# Mutating a nanobody against a KilAC domain-containing protein

How do you grip a mostly helical surface where alanines, a valine and leucines lie beside charged side chains? A binder has to cover the nonpolar area without stripping water from polar groups that it cannot pair with. That is the problem at this site on a phage antirepressor KilAC domain-containing protein from Chromatiaceae.

Target sequence: MTPQPTPQAGATLDLSDITPFAEFCRECEKRKLATRAQLQWWMRYRRQNGLLSSGAVVERKVNPSAKKAMLFVVRPRFVAWLAASSETLAAA

Starting nanobody: QLQLVESGGGLVQAGGSMRLSCAASRNIADSLYGWHRQAPGKQRELVAKILLDVKIYADSVKGRFTISRDNTKNTVYLQMNSLKVEDTAVYYCAALEIATGIYYWGQGTQVTVSS

Predicted structure:
């Protein structure tokens, strides 16, 4: 098949930028970037809060027999989502 | 308590350049840093923000301003090029700790662009 199209806005994604959600949560906890509870809440509402529509979160079945899709994070898009959402994330 | 101290402001000719610095009193390397500005009689507005390697700019400054950070010095910079009279404002540094939701603000530094 033909190569995939180049990503929009000149950005190029590396395969290392994509990680399972569970692994992303462990990274965030280690770095104190966000809590697991925050991440789980945002993921639960991914269809409404821009995570899915922005491509920061990707749903994929890993095989045809899987009943549920696995959740992956595209790190640079997720970080962009965090940065763009900062005013709504701040405490009053 | 986190303190943010801005420096580098002052008077500059239109078309000129200026670099602002924001020194943090402790290490918050994975916090969101931002620059905001407030011109006389206007509301404070976002200029630029940075989280890890992601940078976001207001449309009015894209292509002219660059935000950056040096984690070894706990310092965030705003490089301002091609300055316009409309860029005249008090510039504030801010930091957000996302995990806690706590925002920290500096006292501000005046930037005046003369024609």
């Amino acid at each position: 098949m033909t190569p995939q199209p180049t990503p929009q806005a000149g950005a190029t994604l590396d395969l290392s930028d994509i990680t399972p959600f569970a692994e992303f949560c462990r990274e965030c906890e280690k770095r104190k970037l966000a809590t697991r509870a925050q991440l789980q809440w945002w993921m639960r509402y991914r269809r409404q809060n821009g995570l899915l529509s922005s491509g920061a979160v990707v749903e994929r079945k890993v095989n045809p027999s899987a009943k549920k899709a696995m959740l992956f994070v595209v790190r640079p898009r997720f970080v962009a989502w965090l940065a763009a959402s900062s005013e709504t994330l701040a405490a009053a | 308590q986190l303190q943010l101290v801005e420096s580098g402001g002052g008077l500059v000719q239109a078309g000129g350049s200026m670099r602002l610095s924001c020194a943090a009193s402790r290490n918050i390397a994975d916090s969101l840093y931002g620059w905001h500005r407030q011109a006389p009689g206007k509301q404070r507005e976002l200029v630029a923000k940075i989280l890890l390697d992601v940078k976001i700019y207001a449309d009015s400054v894209k292509g002219r301003f660059t935000i950056s950070r040096d984690n070894t010095k706990n310092t965030v910079y705003l490089q301002m090029n091609s300055l316009k009279v409309e860029d005249t404002a008090v510039y504030y540094c801010a930091a957000l700790e996302i995990a806690t939701g706590i925002y920290y603000w500096g006292q501000g530094t005046q930037v005046t662009v003369s024609s």

All structures and outcomes here come from computed models of the complex, and none is measured. Numbering is sequential along each chain and follows no antibody scheme. Mutations are always in the nanobody, and each step is compared with the parent, the best design so far.

## Glutamate in place of Gly101

Glutamate in place of Gly101 in CDR3 is predicted to be neutral, so glycine stays. A backbone hydrogen bond with target Ala91 gives way to a hydrogen bond with target Gln38, apparently an even trade.

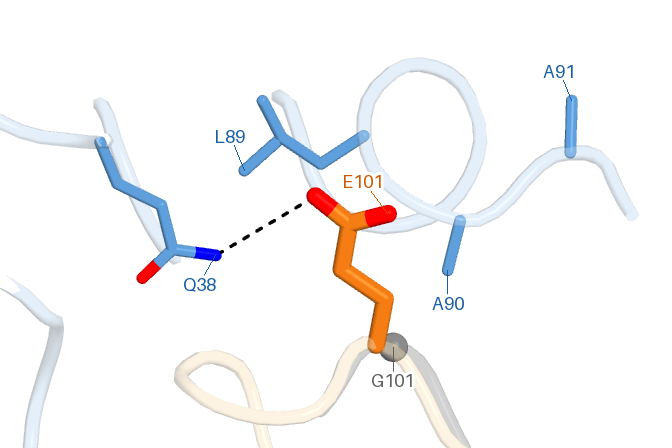
Glutamate (orange) in place of Gly101 (gray), with target Gln38, Leu89, Ala90 and Ala91 in blue. Here and below, any dashes link polar atoms that lie close in one sampled model; only those that persist from model to model count as bonds in the text.

## Valine in place of Leu51

With valine in place of Leu51 in CDR2, predicted affinity is far lower. Leucine rests against target Val79, Leu82 and Ala83. The variant has no reliable pose, but a shorter side chain may fail to reach this nonpolar patch.

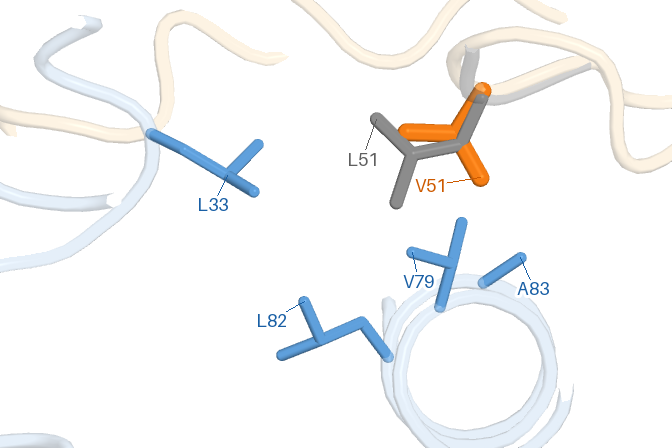
Valine in place of Leu51, overlaid on the parent's pose, with target Val79, Leu82 and Ala83.

## Tryptophan in place of Leu32

Tryptophan in place of Leu32 in CDR1 comes out far behind in the prediction. Leucine lies against target Ala83 and Ser86, where an indole may be too bulky. How the variant would dock is uncertain.

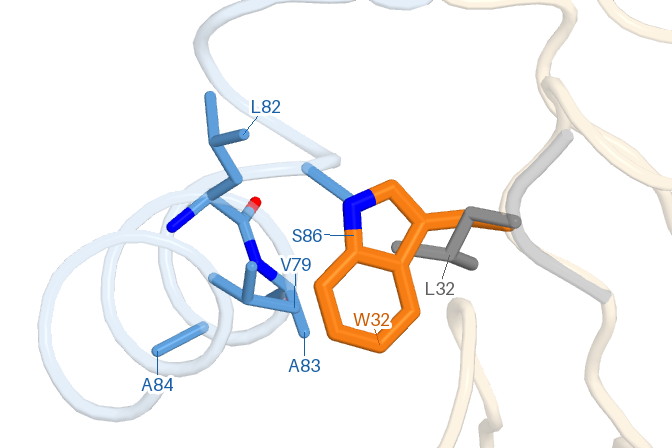
Tryptophan in place of Leu32, overlaid on the parent's pose, with target Ala83 and Ser86.

## Glutamine in place of Ala99

Glutamine in place of Ala99 in CDR3 underperforms badly in silico. The parent's methyl group touches Ala34 in a target loop. No dependable complex emerges, perhaps because a long polar side chain cannot fit there.

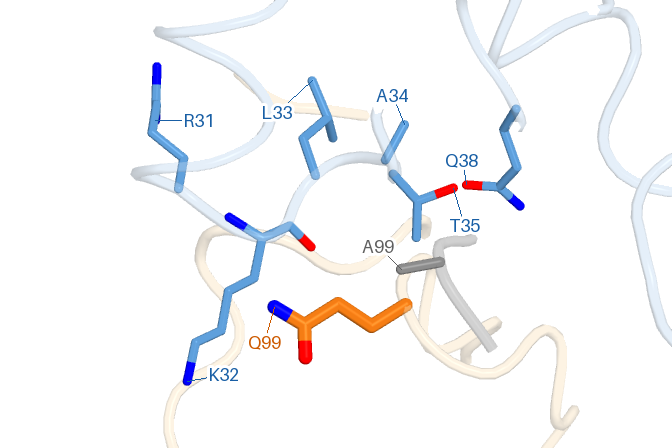
Glutamine in place of Ala99, overlaid on the parent's pose, with target Ala34, Thr35 and Gln38.

## Tyrosine in place of Lys49

Predicted affinity decreases sharply with tyrosine in place of Lys49 in CDR2. Lysine hydrogen-bonds to the target's Ser86 and Ala83 backbone and forms a salt bridge with its Glu87. The variant's pose is unresolved, but a neutral phenol cannot supply that charge pairing.

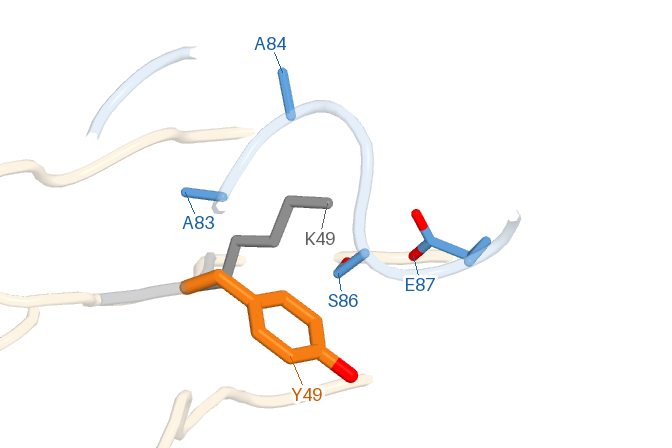
Tyrosine in place of Lys49, overlaid on the parent's pose, with target Ala83, Ser86 and Glu87.

## Phenylalanine in place of Leu51

Phenylalanine in place of Leu51 is predicted to be strongly deleterious, and the variant cannot be placed with confidence. Taken with valine, this suggests that the patch at target Val79, Leu82 and Ala83 selects for shape as well as hydrophobicity.

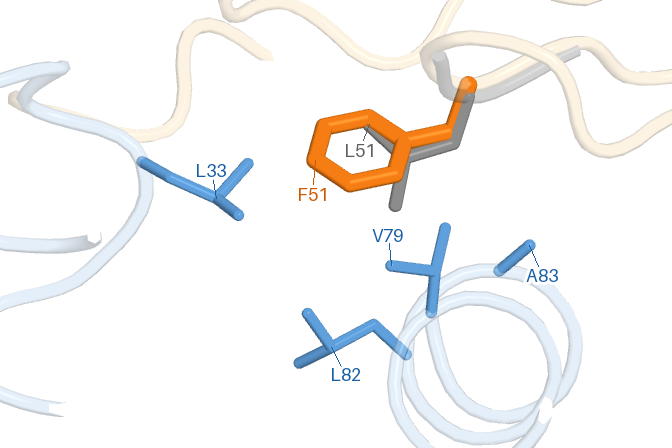
Phenylalanine in place of Leu51, overlaid on the parent's pose, with target Val79, Leu82 and Ala83.

## Alanine in place of Lys49

Alanine in place of Lys49 leaves predicted affinity much lower, with no settled binding mode. A methyl group cannot make lysine's polar bonds to target Ala83, Ser86 and Glu87. Since alanine is unlikely to clash, those bonds probably matter.

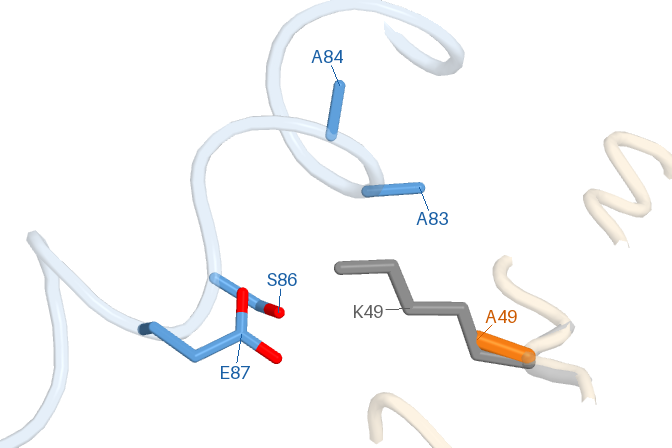
Alanine in place of Lys49, overlaid on the parent's pose, with target Ala83, Ser86 and Glu87.

## Glutamine in place of Leu32

With glutamine in place of Leu32, the design falls far behind in the prediction. Its docking is uncertain, but glutamine is close to leucine in size, so the trouble may be a polar amide against the methyl of target Ala83.

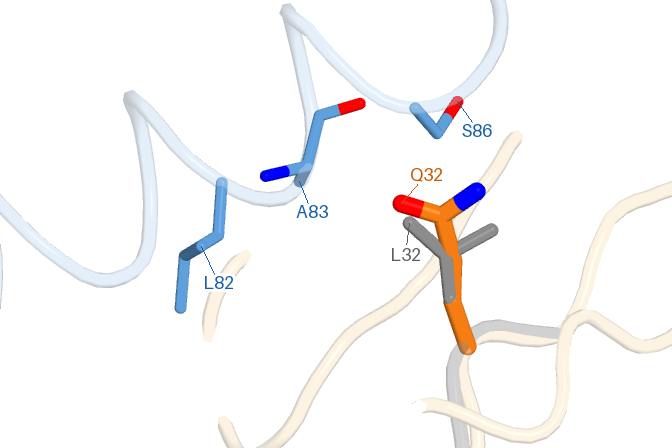
Glutamine in place of Leu32, overlaid on the parent's pose, with target Leu82, Ala83 and Ser86.

## Arginine in place of Lys49

Arginine in place of Lys49 greatly underperforms in silico and gives no trustworthy pose. Positive charge alone seems insufficient. Lysine's compact ammonium group may fit among target Ala83, Ser86 and Glu87 better than a broad, flat guanidinium.

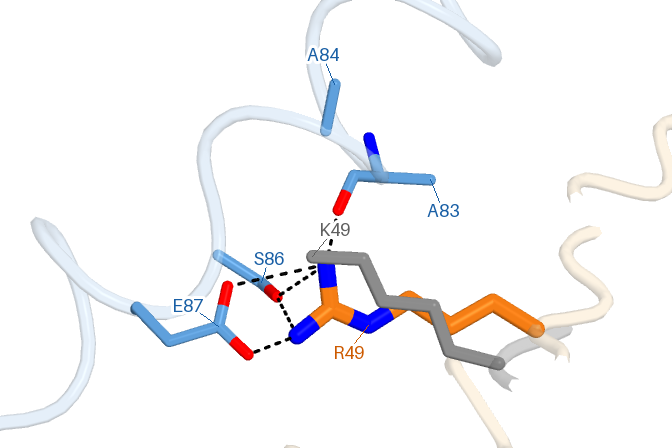
Arginine in place of Lys49, with target Ala83, Ser86 and Glu87.

## Valine in place of Tyr103

Predicted affinity is lower with valine in place of Tyr103 in CDR3. The ring leans on target Ala90, which valine may be too short to reach, though the variant's model is too uncertain to confirm this.

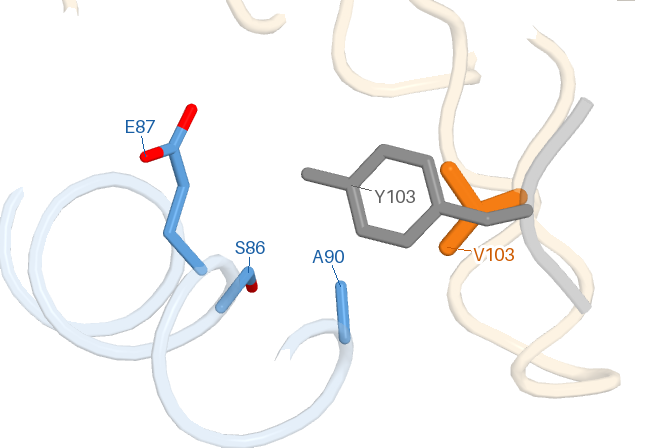
Valine in place of Tyr103, with target Ser86, Glu87 and Ala90.

## Histidine in place of Leu32

Histidine in place of Leu32 is predicted to be highly deleterious. As with tryptophan and glutamine, no convincing complex results. The surface at target Ala83 and Ser86 appears to prefer a medium-sized aliphatic partner.

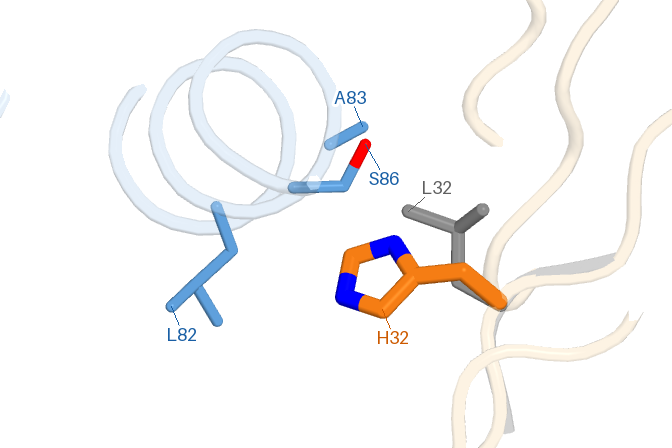
Histidine in place of Leu32, overlaid on the parent's pose, with target Leu82, Ala83 and Ser86.

## Serine in place of Asp30

Serine in place of Asp30 in CDR1 comes out ahead in the prediction, and this variant becomes the parent. Aspartate touches target Arg31 and forms a salt bridge with it. Serine instead hydrogen-bonds to that residue's backbone, while binder Leu52 gains contact with the arginine. Exposed salt bridges often barely repay their desolvation cost, which may explain why the exchange helps.

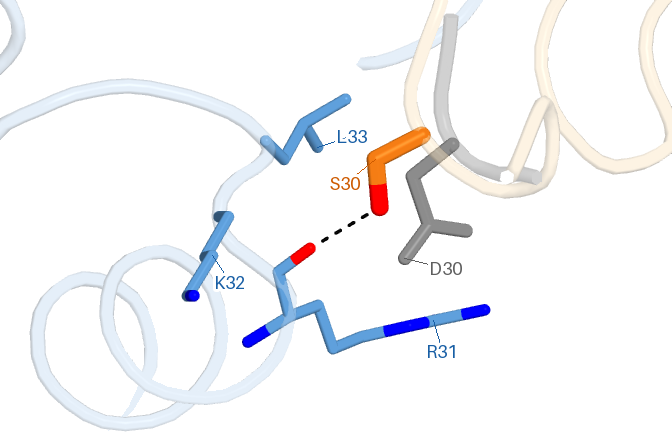
Serine in place of Asp30, with target Arg31, Lys32 and Leu33.

## Valine in place of Tyr33

Predicted affinity increases with valine in place of Tyr33 in CDR1, and the mutation is kept. Neither residue consistently touches the target, so contacts do not explain the gain. An effect on neighbouring binder Leu32 is one possibility.

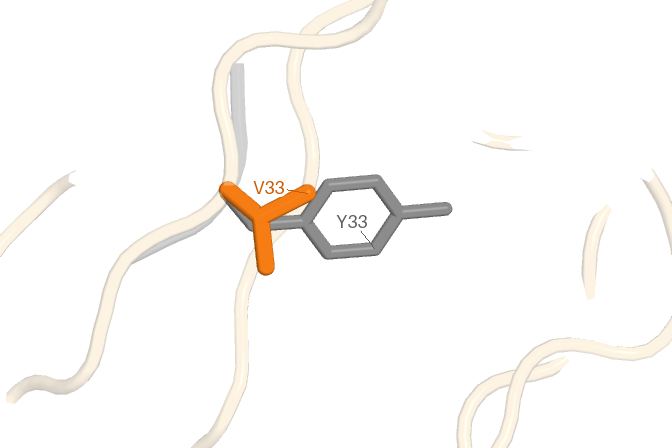
Valine in place of Tyr33, with no target residue near enough to draw.

## Tyrosine in place of Gly101 and serine in place of Ile102

Tyrosine in place of Gly101, together with serine in place of Ile102, outperforms the parent in silico, and both carry forward. Glycine's backbone bond to target Ala91 is replaced by tyrosine packing against target Leu89 and Ala90, and binder Leu32 now reaches target Glu87. Position 102 makes no lasting contact before or after. The added nonpolar burial is a plausible cause, but neither mutation is tested alone.

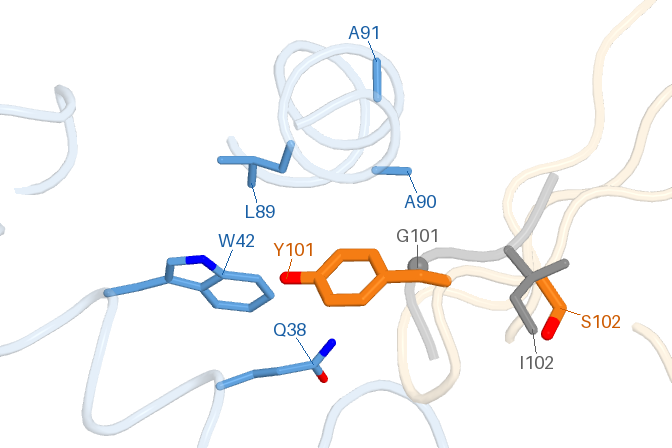
Tyrosine in place of Gly101 and serine in place of Ile102, with target Trp42, Leu89, Ala90 and Ala91.

## Arginine in place of both Lys49 and Tyr57

With arginine in place of both Lys49 and Tyr57 in CDR2, predicted affinity decreases steeply, and neither is kept. Arg49 retains the bonds to target Ala83 and Glu87 and adds one to Ser86, which this parent lacks. Position 57 has no steady contact either way. Elsewhere, binder Ser30, Leu32 and Leu96 lose their packing against target Leu33, Glu87 and Ala90, respectively. Accommodating Arg49 may shift the interface, consistent with its earlier result, although Arg57 could contribute.

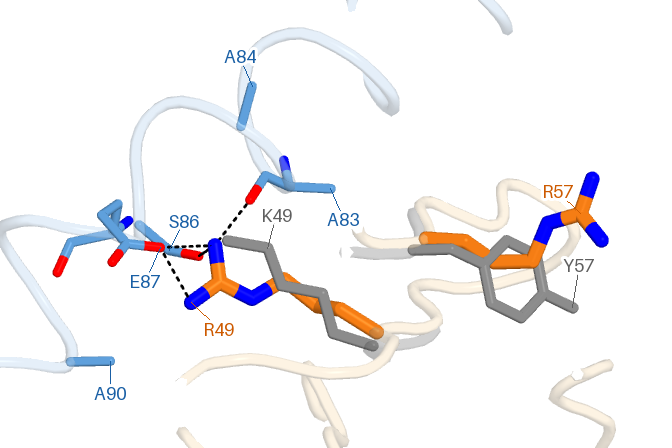
Arginine in place of both Lys49 and Tyr57, with target Ala83, Ser86, Glu87 and Ala90.

## Phenylalanine in place of Tyr57

Phenylalanine in place of Tyr57 is predicted to be beneficial and joins the parent. Only a hydroxyl is removed, and neither ring stably engages the target, so the contacts offer no explanation.

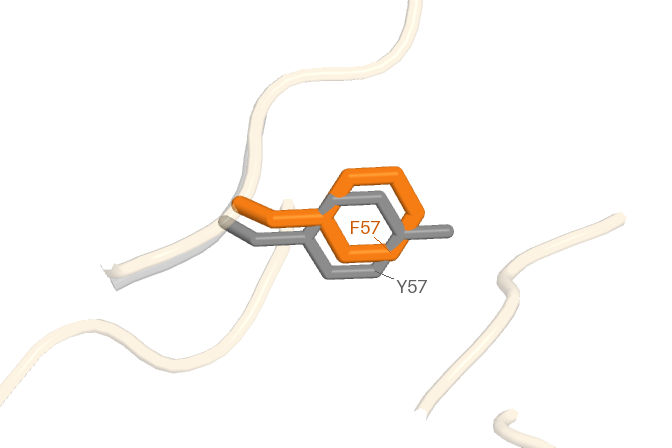
Phenylalanine in place of Tyr57, with no target residue near enough to draw.

## Proline in place of Tyr101

Proline in place of Tyr101 comes out behind in the prediction, so tyrosine stays. Packing against target Leu89 and Ala90 disappears, and target Glu87 loses its salt bridge with binder Lys49 and its contacts with binder Leu32 and Leu96. Besides removing the aromatic ring, proline may bend CDR3 unfavorably.

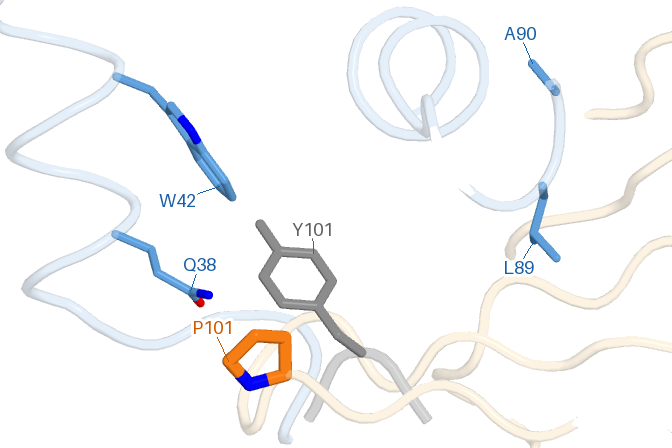
Proline in place of Tyr101, with target Gln38, Trp42, Leu89 and Ala90.

## What this target wants from a binder

The best design overall carries Ser30, Val33, Phe57, Tyr101 and Ser102. It comes out far ahead of the start in the prediction, with a confidently modelled interface.

Final nanobody: QLQLVESGGGLVQAGGSMRLSCAASRNIASSLVGWHRQAPGKQRELVAKILLDVKIFADSVKGRFTISRDNTKNTVYLQMNSLKVEDTAVYYCAALEIATYSYYWGQGTQVTVSS

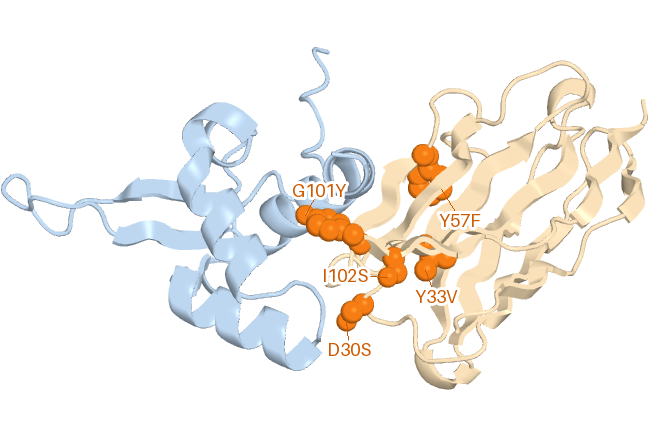
The whole final complex, with the target pale blue, the binder pale orange and side chains that differ from the start as orange spheres.

The predictions favor medium-sized aliphatic side chains around target Ala83, with leucine at binder positions 32 and 51. Binder Leu52, Val54, Ile56 and Leu96 extend this nonpolar face, though none is varied here. Beside it, the models prefer lysine at 49, pairing with target Glu87 and the Ala83 backbone.

Toward the edges, they favor serine over aspartate at 30, a small alanine at 99, and tyrosines at 101 and 103, which in the final model meet target Leu89 and Ala90, and Glu87, respectively. Val33 and Phe57 help without steady target contact, so such positions are worth exploring too.

The predictions argue against resizing Leu51, putting bulky or polar groups at 32 or glutamine at 99, and swapping the CDR3 tyrosines for proline at 101 or valine at 103. They also disfavor every replacement tried for Lys49, even arginine with its matching charge.